Designing a minibinder against a predicted Lachnospiraceae acetyltransferase

The target was a predicted acetyltransferase from Lachnospiraceae, possibly a single domain of that protein.

Target sequence: MELVRVQDSDYRKTYELYMSFPENENGYMNNVYGYSYEQFLEWIEKKRNWSLGKELPEGFVPDTTYVLVDEDIYVGVFNLRHCLNDFLREGAGHIGYCISKKYRGKGYATKGLELTITKARQMSFTE

Starting binder sequence: RRRWVVELAFAFYEIFAEALAEDEDDDDGGAANIPVFPVDDDDGESLRIELNISSGDRSFSFVFTVPLSGLSESEIRELLADFARDVIRAARSQ

Co-folded model of the target and the binder:
């Protein structure tokens, strides 16, 4: 079981995963809701740039979005805001996630969150 | 500067993950949005946690603010743990 950045994932499987999410689930926003596959691929390139701190909209901080993968099964997504500028240094952290309803109740939220925290700690050291 | 506040945020996420794991994994915690950030008010600096969680067909939103002055780190961590457990207990209540 591992976290894979969306830009490093199987895009078709990640697209199908995102299409299974509602537009908004209690503050978790599916920002690709209703996208065609072509629009989704454009979004993937945007996420690649954002994870590198490039082409950020004004006021935004870098973030990385991961897919949780268990033996080739794409079960959910985890979003992590980086601590990469003065803007984020005044914030403490922001993690969000959405597990596909088909895979809920199986401990994936717990394990994915633990893995995401590990990624966040690694990023804090590289600054 | 704010490095210890970031460490408290990570501590909360770890505590919340442990609280999720202590349950037997039913339909709680399937989606969440959890910003954690410092706030200043007349009484001093506090840590604000906005926990938005979906469990089964229900959604819960909780806001917790813990004062960062006048409390030890262990007292703050205990308050965060109590909050995480209360949220999980509430999410399981029918």

Every structure here was computed, as was every verdict on whether a change helped, hurt or left binding alone; nothing was measured.

The first candidate had phenylalanine in place of Tyr13 and glutamine in place of Leu20, both in the binder's first helix. The modelled interaction got weaker than in the starting design, our initial reference. Tyr13 had hydrogen-bonded to the backbone of target Gly93, His94 and Ile95. Phenylalanine, lacking the hydroxyl, lost those bonds but stayed against Ile95 and Ile117. Gln20 traded contact with target Thr110 for a hydrogen bond to Tyr97. This candidate alone could not apportion the loss.

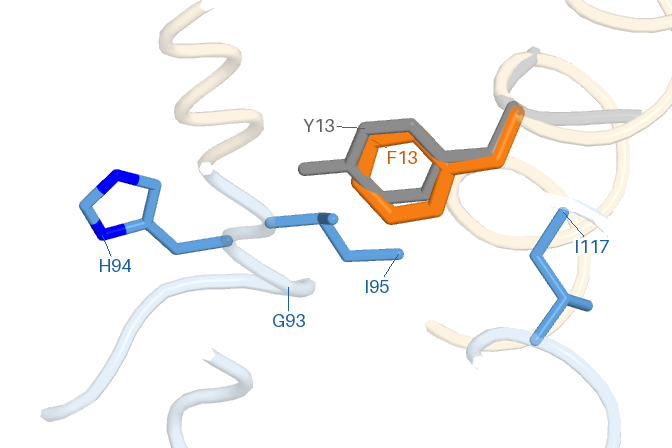
Phenylalanine in place of Tyr13 near target Gly93, His94, Ile95 and Ile117, with the old side chain gray, the new one orange and target residues blue. In every panel, a dashed line is a polar contact in that particular model; only those that persist from model to model count as bonds in the text.

Next came tyrosine in place of Leu20 and, in the binder's third strand, leucine in place of Phe60. The calculation strongly disfavored the pair. Leu20 had rested on target Thr110, and the backbone of Phe60 had bonded to target Asn26. Neither replacement kept a lasting contact, so the binder may have loosened at two separate sites.

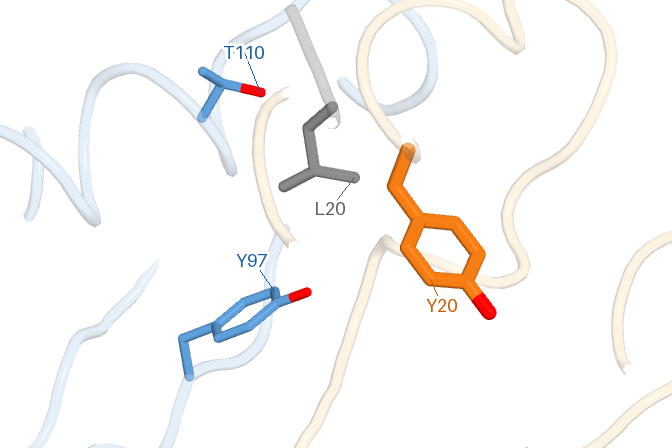
Tyrosine in place of Leu20, with target Tyr97 and Thr110.

Another candidate combined arginine in place of Tyr13, tryptophan in place of Gly29, asparagine in place of Phe60 and tyrosine in place of Ser61. Together these were expected to reduce affinity sharply. Arg13 still reached target backbone, now at Ala92 and Gly93, and Trp29, in a loop, kept the main-chain bond to target Tyr97. But binder positions 60 and 61 both let go of target Asn26, and binder Val36 lost its backbone pairing with Gly93. Any of these losses could have mattered.

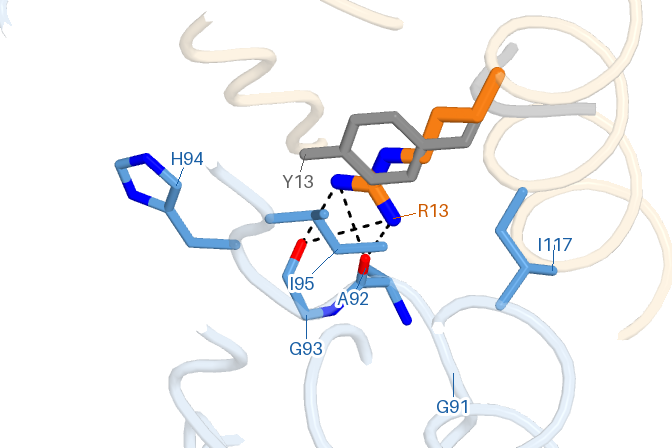
Arginine in place of Tyr13, with target Gly91 through Ile95 and Ile117.

With serine in place of Ala31, in the binder's first strand, predicted affinity was essentially unchanged. Serine preserved alanine's contacts with target Glu25 and Cys98 and added a hydrogen bond to Glu25. A new bond may gain little when both partners must give up water to form it. The starting design remained the reference.

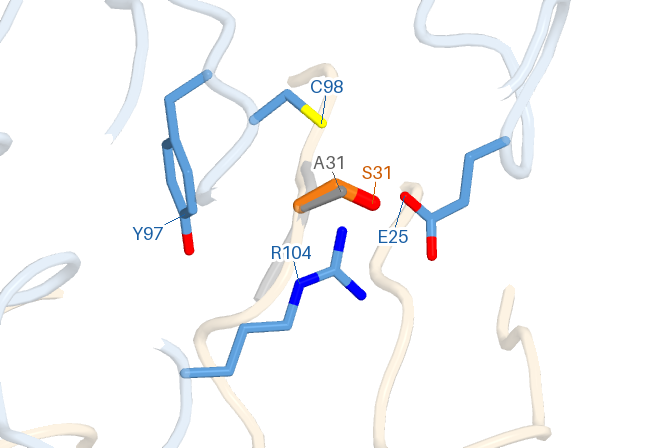
Serine in place of Ala31, with target Glu25, Tyr97, Cys98 and Arg104.

Leucine in place of Arg2, together with asparagine in place of Ala32, weakened the modelled interaction. Locally, both looked reasonable. Arg2, in the first helix, had only grazed target Arg89, whereas leucine lay against target Phe87. Asn32 kept the first strand's backbone pairing with target Tyr97 and added another hydrogen bond to it. Elsewhere, however, binder Ile53, Ser54 and Ser59 lost contacts with the target loop carrying Glu25 and Asn26, which perhaps outweighed the gains.

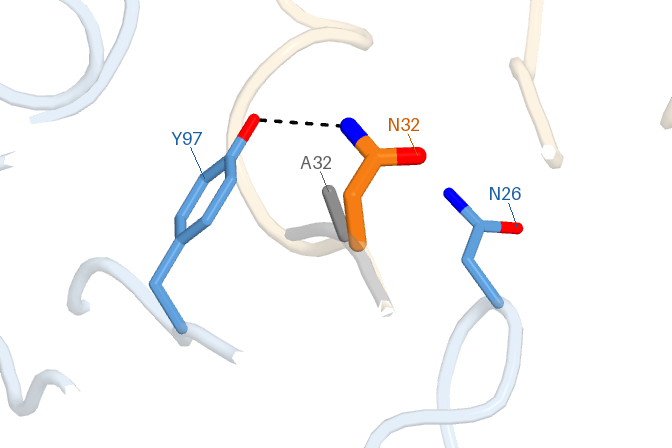
Asparagine in place of Ala32, with target Asn26 and Tyr97.

Asparagine in place of Tyr13, on its own, was heavily disfavored by the calculation. The binder could no longer be placed reliably on the target. Asparagine can form hydrogen bonds, but it is short and polar, and presumably could not replace the ring lying against target Ile95 and Ile117.

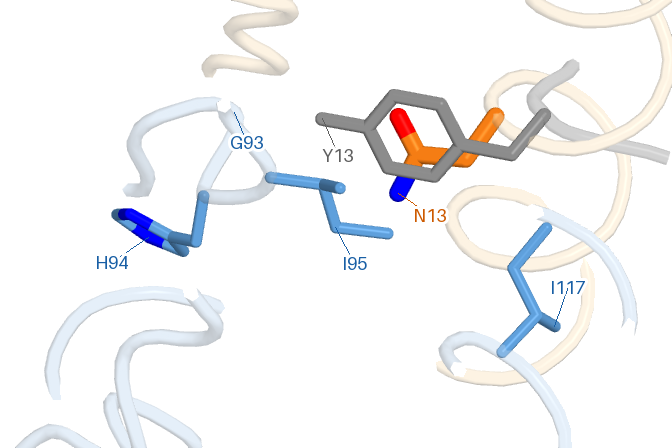
Asparagine in place of Tyr13, with target Gly93, His94, Ile95 and Ile117.

Phenylalanine in place of Tyr13, this time alone, left the modelled interaction about as strong as the reference's. The hydrogen bonds to the target backbone disappeared, while the ring stayed against Gly93, His94, Ile95 and Ile117. Set beside the asparagine result, this suggests that the ring mattered much more than the hydroxyl. It also suggests that the first candidate's loss involved Gln20 or the combination.

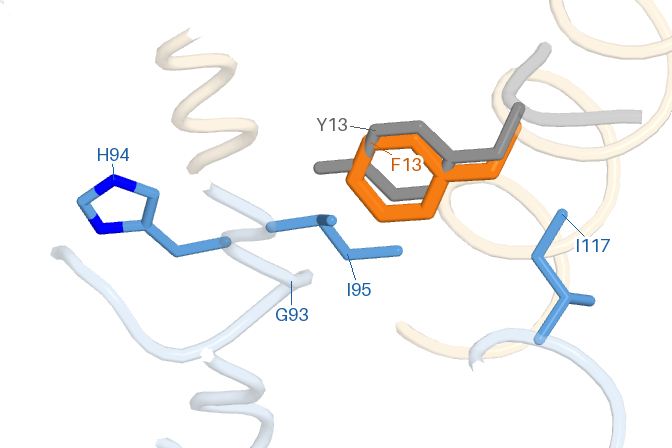
Phenylalanine in place of Tyr13, with target Gly93, His94, Ile95 and Ile117.

The next candidate carried phenylalanine in place of Arg1, asparagine in place of Asp26, asparagine in place of Phe37 and histidine in place of Leu47. Predicted affinity fell steeply, and no dependable bound arrangement emerged. Binder Arg1 had made no lasting contact, Asp26 had paired its loop backbone with target Gly105, and the strand residues Phe37 and Leu47 had only brushed target Ala92 and its surroundings. Such modest contacts hardly explain the result. Making two hydrophobic strand residues polar may have disturbed the binder's own fold.

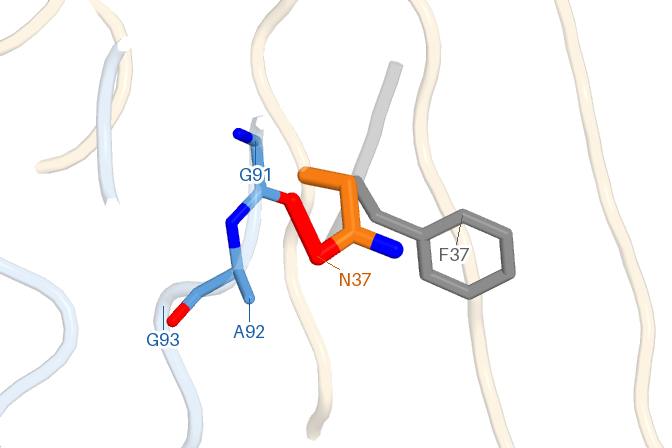
Asparagine in place of Phe37, with target Gly91, Ala92 and Gly93.

Valine in place of Phe10, with glutamine in place of Tyr13, was also expected to reduce affinity greatly. Again the complex could not be modelled with confidence. Phe10 had covered Ala120 and Arg121 on a target helix, one turn from the Ile117 touched by Tyr13. Removing both rings probably stripped away much of the binder helix's nonpolar contact, although the share due to Val10 is unknown.

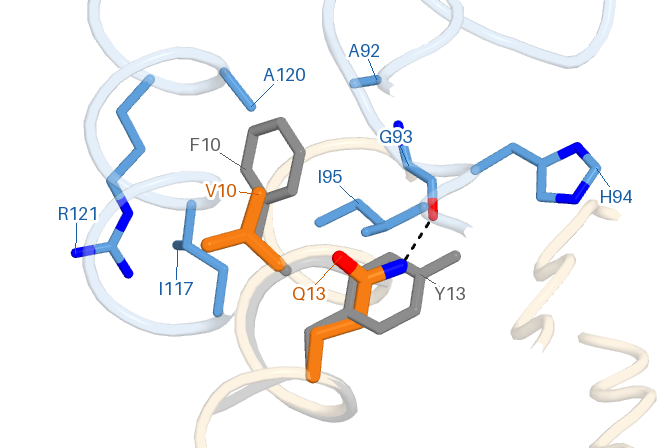
Glutamine in place of Tyr13 and valine in place of Phe10, with target Ala92 through Ile95, Ile117, Ala120 and Arg121.

Isoleucine in place of Ala9, in the first helix, made no appreciable difference to predicted binding. Alanine had sat against target Ala92, while the larger isoleucine only skimmed Gly93. The extra bulk apparently found little to grip.

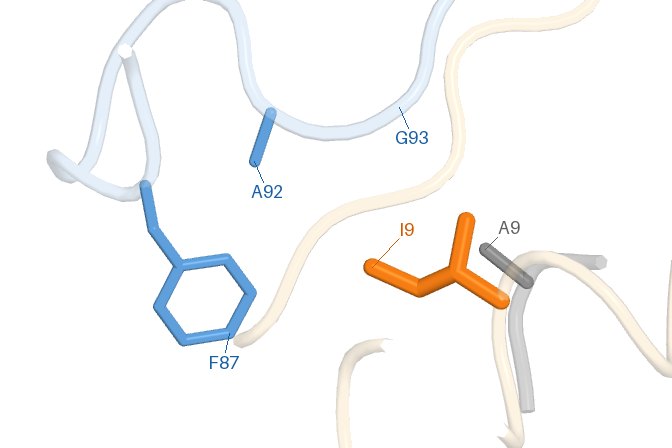
Isoleucine in place of Ala9, with target Phe87, Ala92 and Gly93.

The calculation was similarly indifferent to serine in place of Asn33, in the first strand. Asparagine had hydrogen-bonded to target His94 and to the backbone of Gly27. The shorter serine kept only the His94 bond, so the reach to Gly27 seemed dispensable. We still had our original reference.

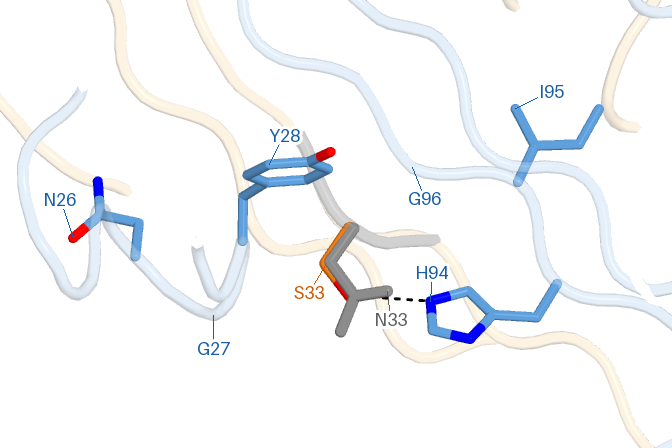
Serine in place of Asn33, with target Asn26 through Tyr28 and His94 through Gly96.

Then came isoleucine in place of Ala9, leucine in place of Ala17, serine in place of Ala31 and glutamine in place of Asn52. This set was expected to enhance affinity and became the reference. In the binder's first helix, Ala17 had touched only target Leu113, whereas leucine spread across Thr110, Leu113, Glu114 and Ile117, a largely nonpolar patch suited to its branched side chain. Ile9 lay against target Ala92, and Ser31 bonded to the backbone of target Glu25. Gln52, in the second strand, made lighter contact with target Asn26 than asparagine had. Leu17 is a plausible contributor, but it was never tested alone.

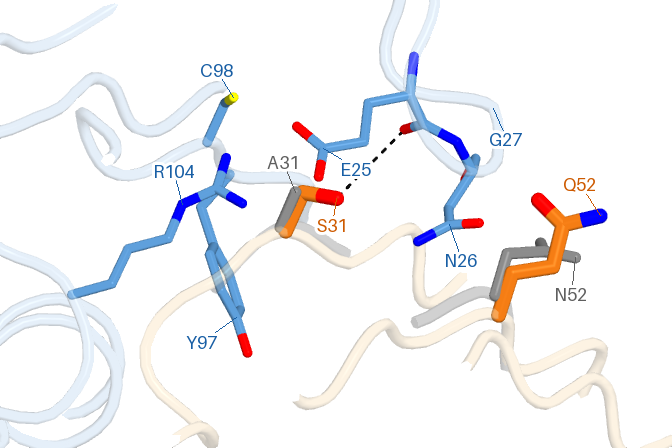
Serine in place of Ala31 and glutamine in place of Asn52, with target Glu25, Asn26, Gly27, Tyr97, Cys98 and Arg104.

Restoring alanine in place of Ser31 made the modelled interaction weaker, so serine stayed. Alanine still touched target Glu25 and Cys98, but could not bond to the Glu25 backbone. The hydroxyl that had been neutral in the starting design thus appeared useful here. A residue's value can depend on the changes around it.

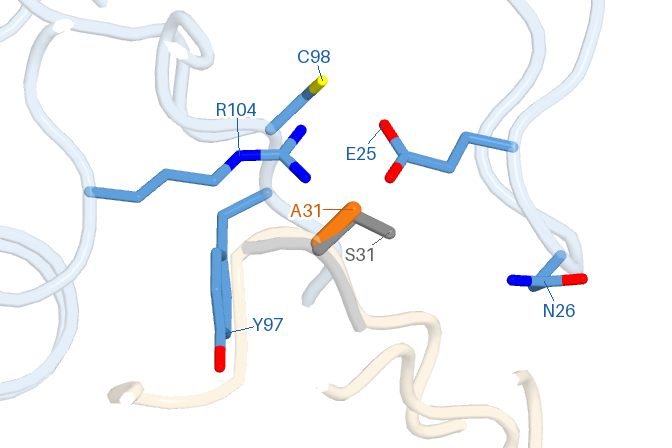
Alanine in place of Ser31, with target Glu25, Asn26, Tyr97, Cys98 and Arg104.

Aspartate in place of Pro35, in the first strand, was favored by the calculation and carried forward into a new reference. Proline had simply leaned on target His94. Aspartate kept that contact and added a hydrogen bond, as a carboxylate readily does with histidine. Removing proline may also have made the strand more regular. The gain came even though binder Tyr13 lost its bonds to target Gly93 and Ile95, consistent with its hydroxyl being secondary.

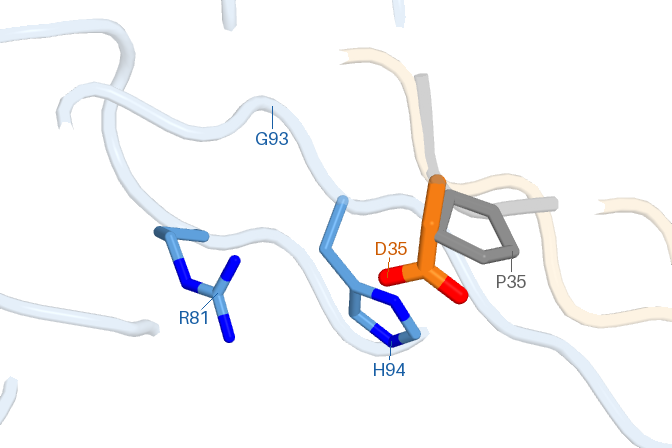
Aspartate in place of Pro35, with target Arg81, Gly93 and His94.

With glutamine in place of Leu20, predicted affinity held level, and the reference kept its leucine. Glutamine exchanged leucine's contact with target Thr110 for hydrogen bonds to Thr110 and Tyr97. Both carry hydroxyls, so polar and nonpolar contact may have been about equally useful here.

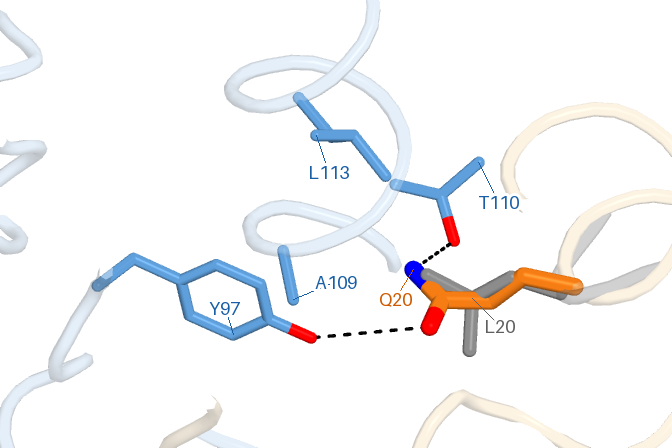
Glutamine in place of Leu20, with target Tyr97, Ala109, Thr110 and Leu113.

Tryptophan in place of Ile9, alongside glutamate in place of Gly30, was expected to reduce affinity. Where isoleucine had only skirted the target, tryptophan reached its Leu80, Cys83, Gly93 and Ala120. Glu30 preserved the first strand's backbone pairing with target Ile99 and added a salt bridge to Arg104. Yet binder Tyr13 lost contact with target Gly93 and shifted its backbone bond from His94 to Ile95, while binder Leu20 left Thr110. The bulky ring may have displaced the helix, though a cost from Glu30 cannot be excluded.

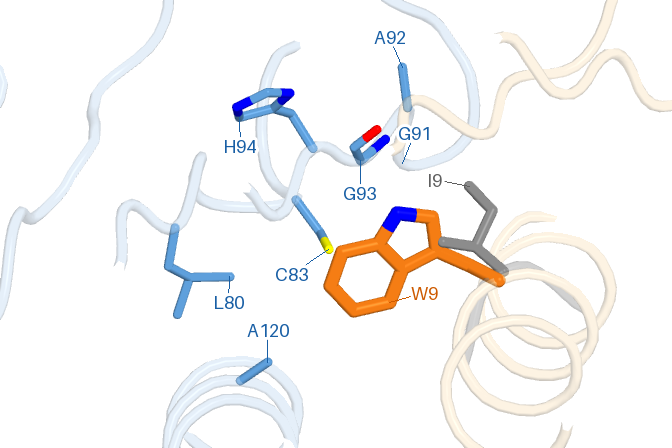
Tryptophan in place of Ile9, with target Leu80, Cys83, Gly91 through His94 and Ala120.

Valine in place of Gly29, with alanine in place of Ser59, strengthened the modelled interaction, and this candidate became the reference. Gly29, in the loop before the first strand, had been only marginally in touch with target Arg104 and Ala109. Val29 regained an earlier backbone bond to target Tyr97, and nearby binder Asp27 gained contact with Gly107 and hydrogen bonds to Thr110. Ala59, in the third strand, touched target Asn26 as serine had. Valine may have steadied a flexible loop, but the two changes were not separated.

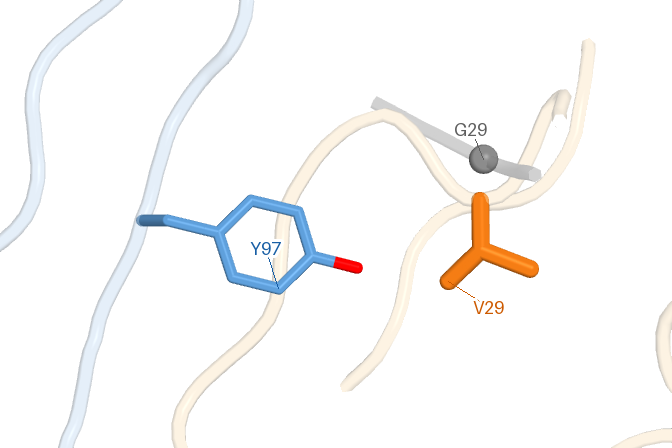
Valine in place of Gly29, with target Tyr97.

Lysine in place of Arg58, in the third strand, had no clear effect on predicted affinity and was not kept. Neither side chain engaged the target consistently, and the positive charge was conserved. Losing peripheral contacts from binder Asp27 and Asn33 carried no evident cost.

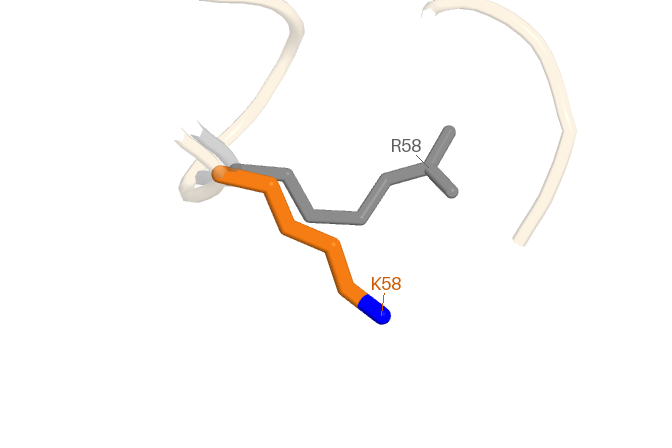
Lysine in place of Arg58, with no target residue near enough to be drawn.

Glutamine in place of Leu20, now paired with isoleucine in place of Ala91, left the modelled strength much the same. Gln20 bonded to target Thr110, which leucine had by then only brushed. Binder position 91, in the second helix, stayed clear of the target with either residue. Binder Val29 still touched target Tyr97 but lost its backbone bond, perhaps offsetting the gain. Neither change was retained.

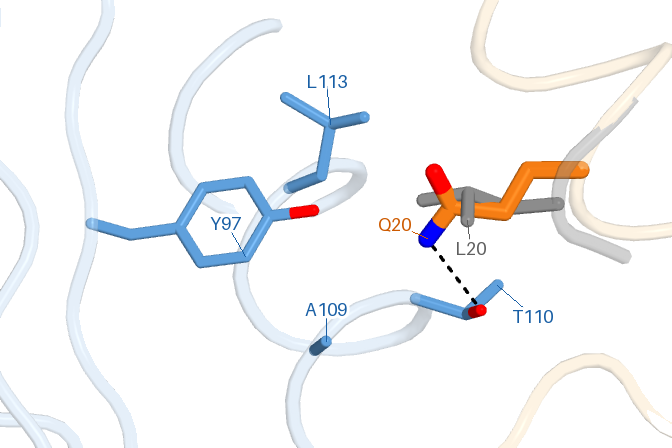
Glutamine in place of Leu20, with target Tyr97, Ala109, Thr110 and Leu113.

The best design overall was therefore the reference carrying Ile9, Leu17, Val29, Ser31, Asp35, Gln52 and Ala59. Its interface was modelled with confidence, and its predicted binding was far stronger than the starting design's.

Final binder sequence: RRRWVVELIFAFYEIFLEALAEDEDDDDVGSANIDVFPVDDDDGESLRIELQISSGDRAFSFVFTVPLSGLSESEIRELLADFARDVIRAARSQ

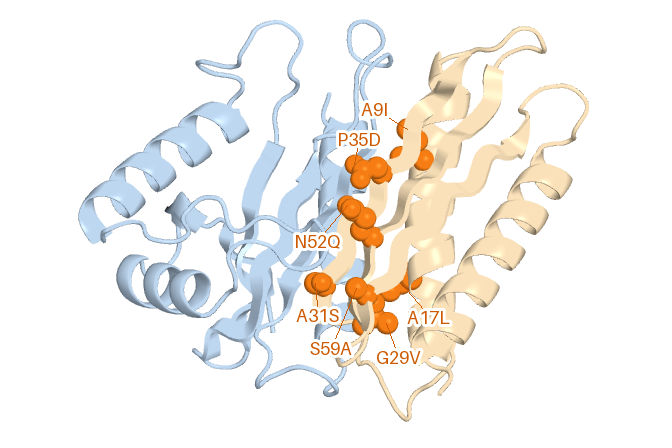
The final complex, with the target pale blue, the binder pale orange and side chains that differ from the start shown as orange spheres.

So what does this target want? The predictions favor a binder strand, here positions 30 to 36, whose backbone pairs with target Ile99, Tyr97, Ile95 and Gly93. Along it they favor a small hydroxyl at 31 beside target Glu25, and aspartate at 35 facing His94. Either asparagine or serine served at 33.

They also favor a binder helix with an aromatic ring at 13 against target Ile95 and Ile117, its hydroxyl optional. The best design supported this with Phe10 over target Ala120 and Arg121, a salt bridge from Glu14 to Arg121, and Leu17 on the patch around Leu113. Position 20 accepted leucine or, in the later references, glutamine. At the edges, the best design held target Gly105 and Thr110 through Asp27, Tyr97 through Val29, and Asn26 through the backbones of Ile53 and Phe60.

Above all, the predictions argue against a small polar residue at binder position 13. More tentatively, since these changes came in groups, they discourage shrinking Phe10, replacing Phe60, putting large rings at 9 or 20, and making Phe37 and Leu47 polar. Added contacts tended to be disfavored when the helix or the hold on the target's Asn26 loop slipped in exchange.